The target is a RelE/ParE family toxin from a type II toxin-antitoxin system of the Pseudomonadaceae. The site on it combines a helical face, a neighboring strand and nearby loops, with hydrophobic side chains lying among charged and polar ones.

Target sequence: MAQKKRDINESSRKPLHISFYPEKSVLKEMSKLPARERDRFLLNLQLKAANEDLTCDSSPLSSLGHGVYELCINGSPAWRCIYYTGLPGQLVVMHACEKTTNGQDRQIKNVVGKRMKALRNEPKAA

The starting design, a helical minibinder of 72 residues: EKEFLMSLDYDNPGNSLWAFMALLKYPEFYSKDYHHEKIKKIKEYGEKVFSKKEVKGVNKLLKIAKELIDEQ

The predicted pose of the binder on its target:
Amino acid sequence: MAQKKRDINESSRKPLHISFYPEKSVLKEMSKLPARERDRFLLNLQLKAANEDLTCDSSPLSSLGHGVYELCINGSPAWRCIYYTGLPGQLVVMHACEKTTNGQDRQIKNVVGKRMKALRNEPKAA
Amino acid sequence: EKEFLMSLDYDNPGNSLWAFMALLKYPEFYSKDYHHEKIKKIKEYGEKVFSKKEVKGVNKLLKIAKELIDEQ
Repeated sequence: MAQKKRDINESSRKPLHISFYPEKSVLKEMSKLPARERDRFLLNLQLKAANEDLTCDSSPLSSLGHGVYELCINGSPAWRCIYYTGLPGQLVVMHACEKTTNGQDRQIKNVVGKRMKALRNEPKAA
Repeated sequence: EKEFLMSLDYDNPGNSLWAFMALLKYPEFYSKDYHHEKIKKIKEYGEKVFSKKEVKGVNKLLKIAKELIDEQ
């Protein structure tokens, strides 16, 4: 009788697993955003995880390493949400903040740089 | 994070996109009837607060969520 090897469902359409790192800090940063901007970021993070077209601008932050990107909501004020796609099967949210001036790019890069260093030192079972 | 998402008050409309994330990440945790009710609420919320382009994005994600639920 037939022995079946169909115990594994090869779901290529499964969205990336979204996580927040450091979890408490990034969740707090997301919660401090105005509700509309937070929800637009959450929408776009989920679209990205599903490999769908985004509704807001996204740009790489190459100085922080391959796979680091920012979501941009422009205006007065402007908002940023930083995410990382370099871990297989995952989309990691690294930072969310208001962008007040061009000088704030240093603060974003410093915060995310420290978090990326910490993330790379984490046990792989995370 | 799973505990965070499960602890939220989803009757609060400000948590609608968090609920959507839970729906996509943990489709096996909820009954099909619960998923259909949540999908309706997320669509209503999105139509109130998002642009037409963003609503189209929500609808794409909801279609993916329905497919994942039906595959269970």

All structures and outcomes here are computed rather than measured, so real binding may differ. Each mutant is built on the best design so far, called the template, and compared with it.

The first mutant changes Leu24 to Tyr in the binder's second helix, and it is predicted to match the template. Leucine only grazes the target's Gln46, while tyrosine rests against its Pro15. The new contact brings no evident advantage, so Leu24 stays.

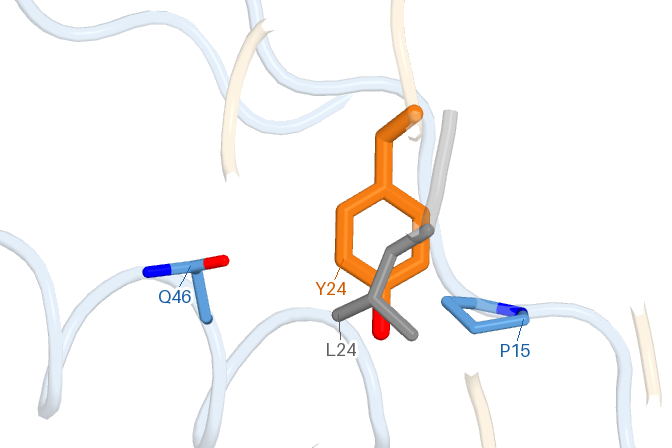
Leu24 to Tyr beside target Pro15 and Gln46, with the old side chain in gray, the new one in orange and target residues in blue. In every panel, a dashed line is a polar contact in that particular model; the discussion ignores those that don't recur across predictions.

Taken on its own, Glu1 to Ser appears to favor binding in the model. At the binder's N-terminus, glutamate touches target Phe20 and Glu23 and makes a backbone hydrogen bond to the latter, which puts two negative charges close together. Serine gives up Phe20 but keeps the bond and the packing with Glu23. Relief of charge repulsion is the likely benefit, and Ser1 joins the template.

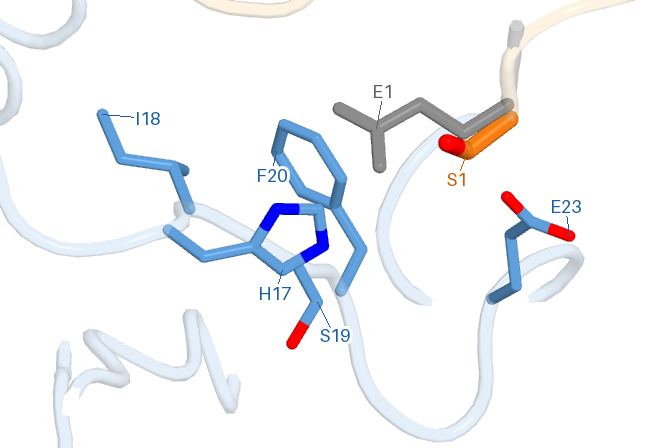
Glu1 to Ser, with target residues including Phe20 and Glu23.

Predicted binding by the Phe50 to Met mutant trails that of the template. From a binder loop, the phenylalanine ring lies across target Asp39, Arg40 and Leu43. Methionine merely brushes Asp39, and binder Met21 also stops packing against target Gln46. A flexible chain seems a poor replacement for a broad, rigid ring here, so Phe50 is kept.

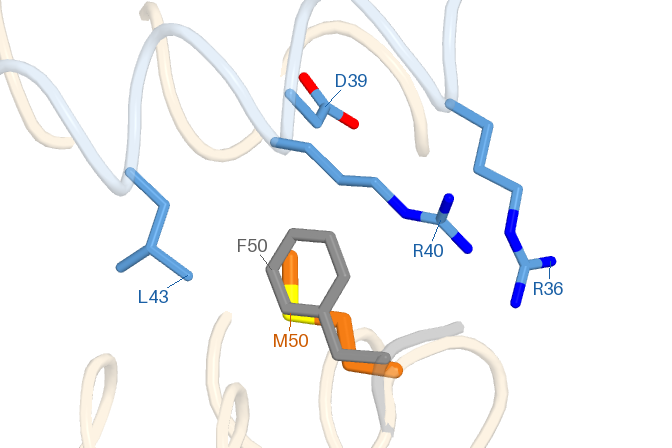
Phe50 to Met near target Arg36, Asp39, Arg40 and Leu43.

The Trp18 to Phe substitution is expected to leave affinity about unchanged. Tryptophan reaches from the second helix to target Phe20, Leu27, Met30, Arg38 and Leu42. The smaller ring holds on to Phe20 and Leu42, while binder Lys25 gains a hydrogen bond to target His17. That bond may compensate, or the outer contacts may matter little. The template retains Trp18.

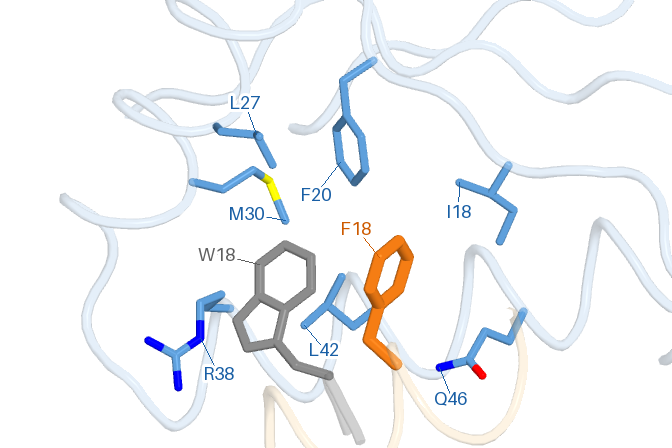
Trp18 to Phe among target residues including Phe20, Leu27, Met30 and Leu42.

With Leu17 to Pro, the modelled interface is likely as good as the template's. Leucine sits against target Asp39, Leu42 and Leu43. Proline loses Leu43, and binder Trp18 loses touch with target Met30 and Arg38. Proline usually disrupts helices, but it may be tolerated this close to the start of the second helix. It is not carried forward.

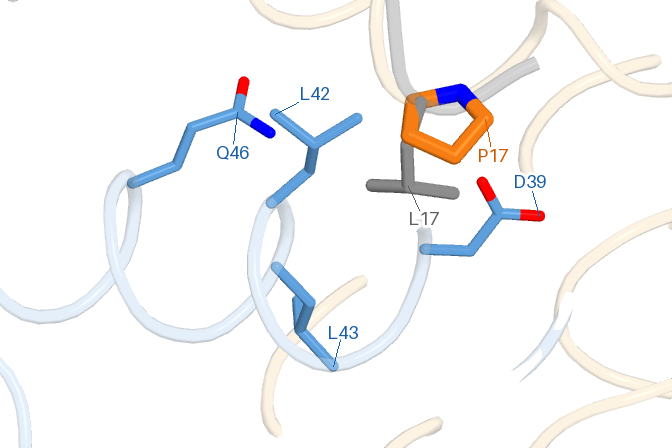
Leu17 to Pro facing target Asp39, Leu42, Leu43 and Gln46.

The next mutant pairs Glu54 to Met with Ile64 to Tyr, and it is predicted to underperform the template by a wide margin. Both positions are in the fourth helix. Glu54 forms a salt bridge with target Arg40 and packs against Arg40, Leu43 and Thr55, while Ile64 touches target Pro15. The mutant cannot be placed reliably on the target, so its contacts are unknown and neither substitution can be singled out. Both are dropped.

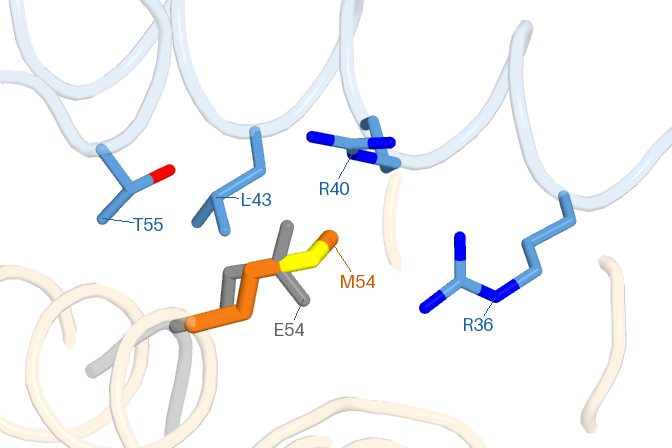
Glu54 to Met, with target Arg36, Arg40, Leu43 and Thr55.

By itself, Tyr45 to Lys appears to weaken modelled binding. This third-helix tyrosine leans on target Asp39 and hydrogen bonds to it. Lysine might look like a natural partner for an aspartate, yet it makes no lasting contact with the target. The ring probably positions its hydroxyl in a way that a mobile amine cannot copy. Tyr45 stays.

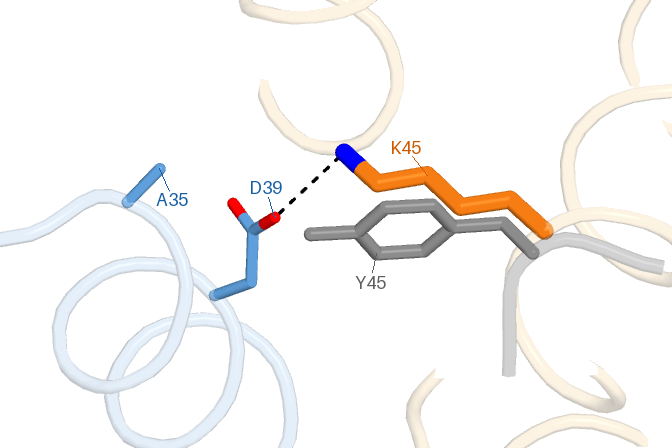
Tyr45 to Lys near target Ala35 and Asp39.

Computed binding by the Phe4 to Leu mutant resembles that of the template. Phenylalanine in the first helix touches target Leu27, whereas leucine finds no consistent partner. The backbone hydrogen bonds from binder Ser1 to target Glu23 and from binder Gly14 to target Arg38 also disappear, as does the contact of binder Leu17 with target Asp39. The contacts do not explain why these losses cost so little. Phe4 remains.

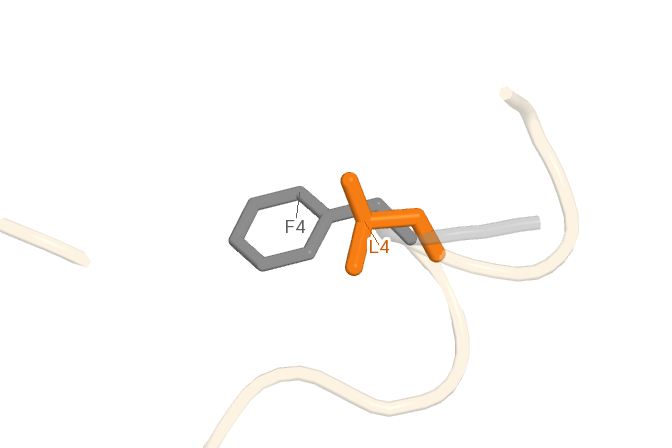
Phe4 to Leu, with the old binder laid onto the new pose and no target residue close enough to draw.

The Glu54 to Tyr substitution is predicted to compromise affinity severely. Where glutamate pairs with target Arg40 and lies against Leu43 and Thr55, tyrosine leaves the binder without a dependable bound arrangement. This time position 54 is changed alone, so the effect belongs to it, though lost charge and added bulk could both contribute. The template keeps Glu54.

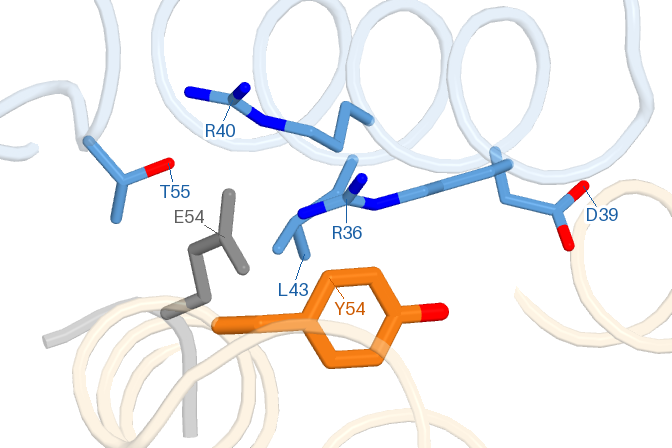
Glu54 to Tyr, with target residues including Arg40, Leu43 and Thr55.

For Lys25 to Gln, the predicted interface is far better than the template's. At the end of the second helix, lysine touches target His17 and hydrogen bonds to the backbone of Ile18. Glutamine does both and also packs against Ile18. Its shorter, neutral side chain may suit the strand's edge, since an amide can both donate and accept hydrogen bonds.

Contacts shift elsewhere too. Binder Leu24, Tyr26 and Lys60 now meet target Gln46, His17 and Glu52, respectively. Meanwhile, binder Trp18 lets go of target Met30 and Arg38, and binder Phe20 eases away from target Gln46. The gain may therefore reflect a wider resettling of the interface. Gln25 joins Ser1 in the template.

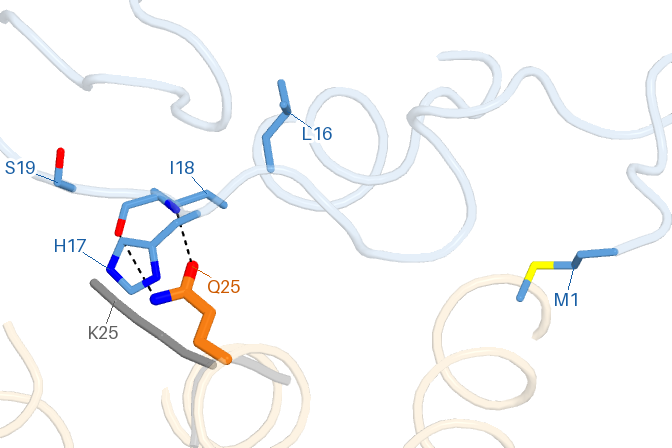
Lys25 to Gln beside target Leu16, His17, Ile18 and Ser19.

The Lys53 to Thr mutant is predicted to stand level with the template. In the fourth helix, lysine rests on target Thr55, which the shorter threonine scarcely reaches. That contact seems to contribute little, and the substitution is not kept.

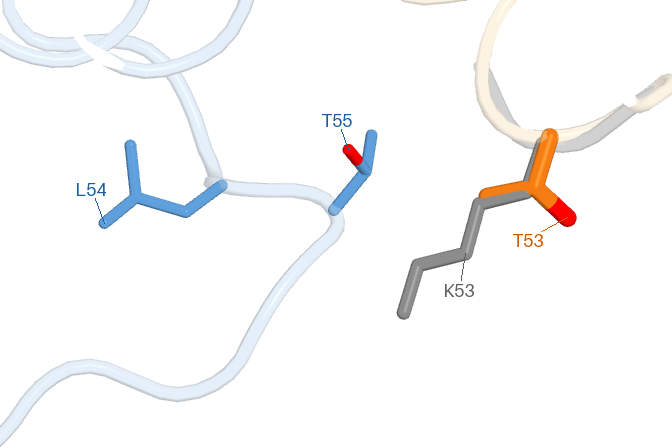
Lys53 to Thr near target Leu54 and Thr55.

Taken together, Phe4 to Leu and Glu54 to Leu appear to disfavor binding strongly in the model. Leu4 keeps the contact with target Leu27, and Leu54 fits against target Arg40, Leu43 and Thr55, but the salt bridge is gone. Binder Phe50 also loses target Arg40 and Leu43, and binder Lys60 loses target Glu52. Because Phe4 to Leu is neutral on an earlier template, suspicion falls on position 54, where packing apparently cannot replace charge pairing. Neither substitution is retained.

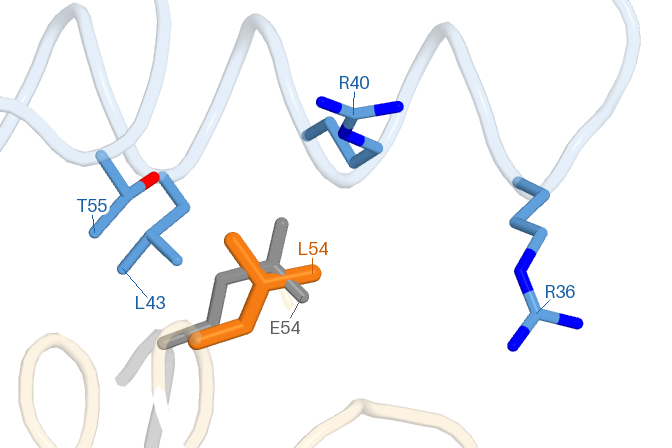
Glu54 to Leu, with target Arg36, Arg40, Leu43 and Thr55.

Predicted binding by the mutant combining Phe20 to Leu and Val58 to Leu surpasses that of the template. In the second helix, Leu20 settles against target Gln46, which the phenylalanine only skims, while binder Leu24 gives up its own contact there. In the fourth helix, Leu58 meets target Leu43 as valine does, perhaps more snugly with its extra carbon. Either change or both could be responsible, and both enter the template.

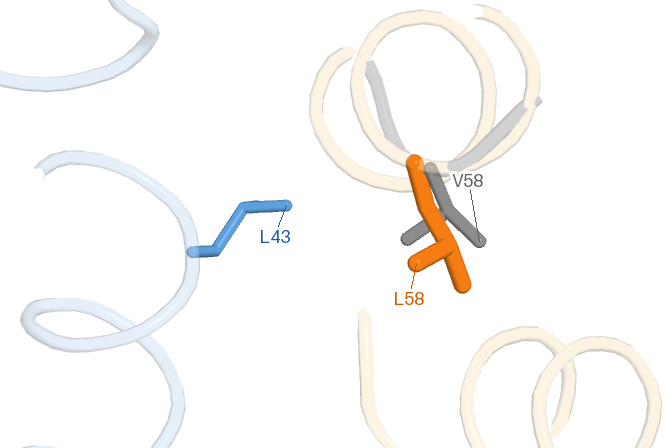
Val58 to Leu beside target Leu43.

The Leu17 to Lys substitution is expected to reduce affinity. Lysine preserves the contacts with target Asp39 and Leu42 and the backbone hydrogen bond to Gln46, but loses Leu43. Proline loses Leu43 without penalty, so a likelier cause is that binder Tyr45 no longer touches or hydrogen bonds to Asp39. A new backbone hydrogen bond from binder Val49 to target Arg36 apparently does not make up the difference. Leu17 stays.

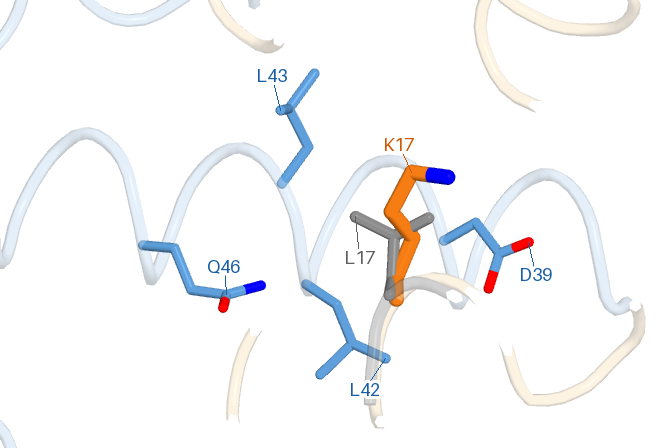
Leu17 to Lys facing target Asp39, Leu42, Leu43 and Gln46.

With Gly14 to Ala, the computed interface is likely on a par with the template's. In the loop before the second helix, either residue makes only glancing contact with target Arg38 and Asp39. The added methyl group seems neither to clash nor to fill useful space, and Gly14 is retained.

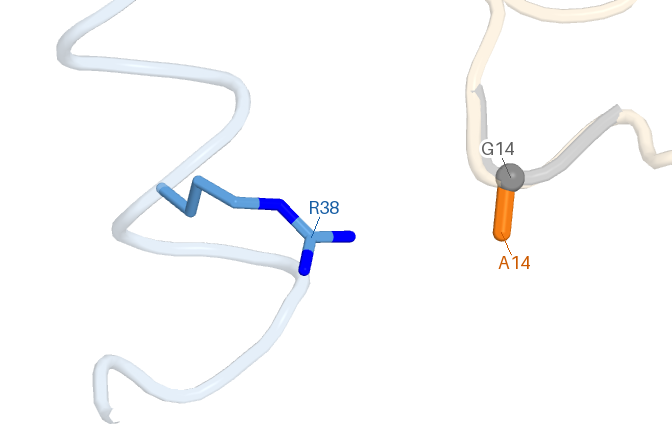
Gly14 to Ala near target Arg38.

The Lys53 to Ser mutant is predicted to match the template. Like threonine, serine hardly reaches target Thr55, which again suggests that lysine's packing there is dispensable. The template is unchanged.

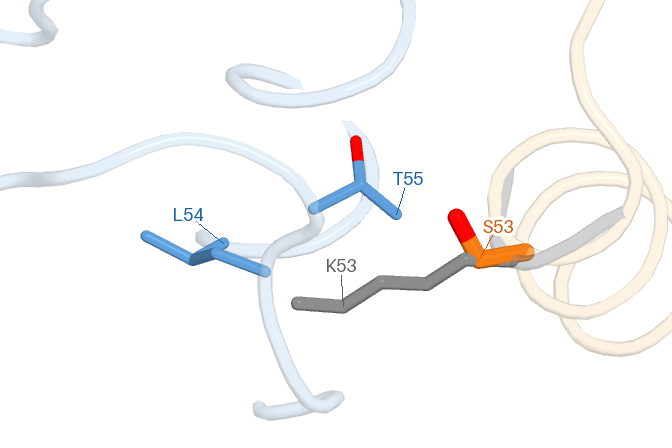
Lys53 to Ser near target Leu54 and Thr55.

The best design overall carries Glu1 to Ser, Phe20 to Leu, Lys25 to Gln and Val58 to Leu. It is predicted to bind far better than the starting design, and its interface is modelled with confidence.

Final sequence: SKEFLMSLDYDNPGNSLWALMALLQYPEFYSKDYHHEKIKKIKEYGEKVFSKKEVKGLNKLLKIAKELIDEQ

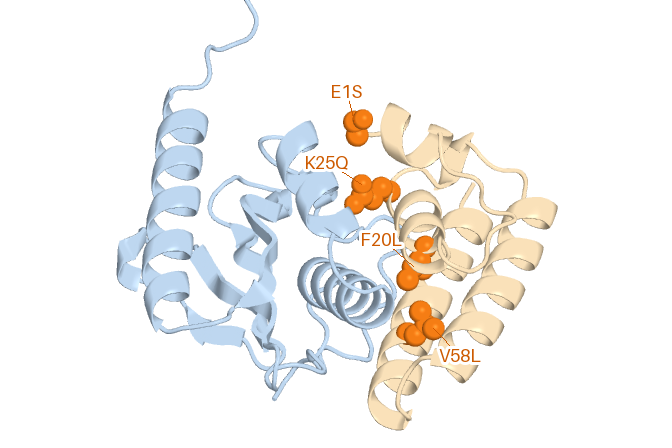
The final complex, with the target in pale blue, the binder in pale orange and the side chains that differ from the start as orange spheres.

The predictions favor a binder that covers this target's hydrophobic surface and gives its polar groups well-placed partners. Binder Glu54 pairs with target Arg40, Tyr45 hydrogen bonds to target Asp39, and a neutral glutamine at position 25 meets the target strand at His17 and Ile18. Around target Leu42, Leu43 and Gln46, the preferred binder residues are an aromatic ring at 50 and leucines at 17, 20 and 58, the last two tested only together. Binder Met21 and Leu61 add packing but are never varied. There is more latitude at binder positions 4, 14, 24 and 53, and a smaller aromatic ring serves at 18.

The predictions argue against an acidic side chain beside target Glu23, lysine at binder position 17 or 45, and methionine in place of Phe50. Above all, they favor keeping the glutamate at 54, since every mutant that replaces it is predicted to bind far worse.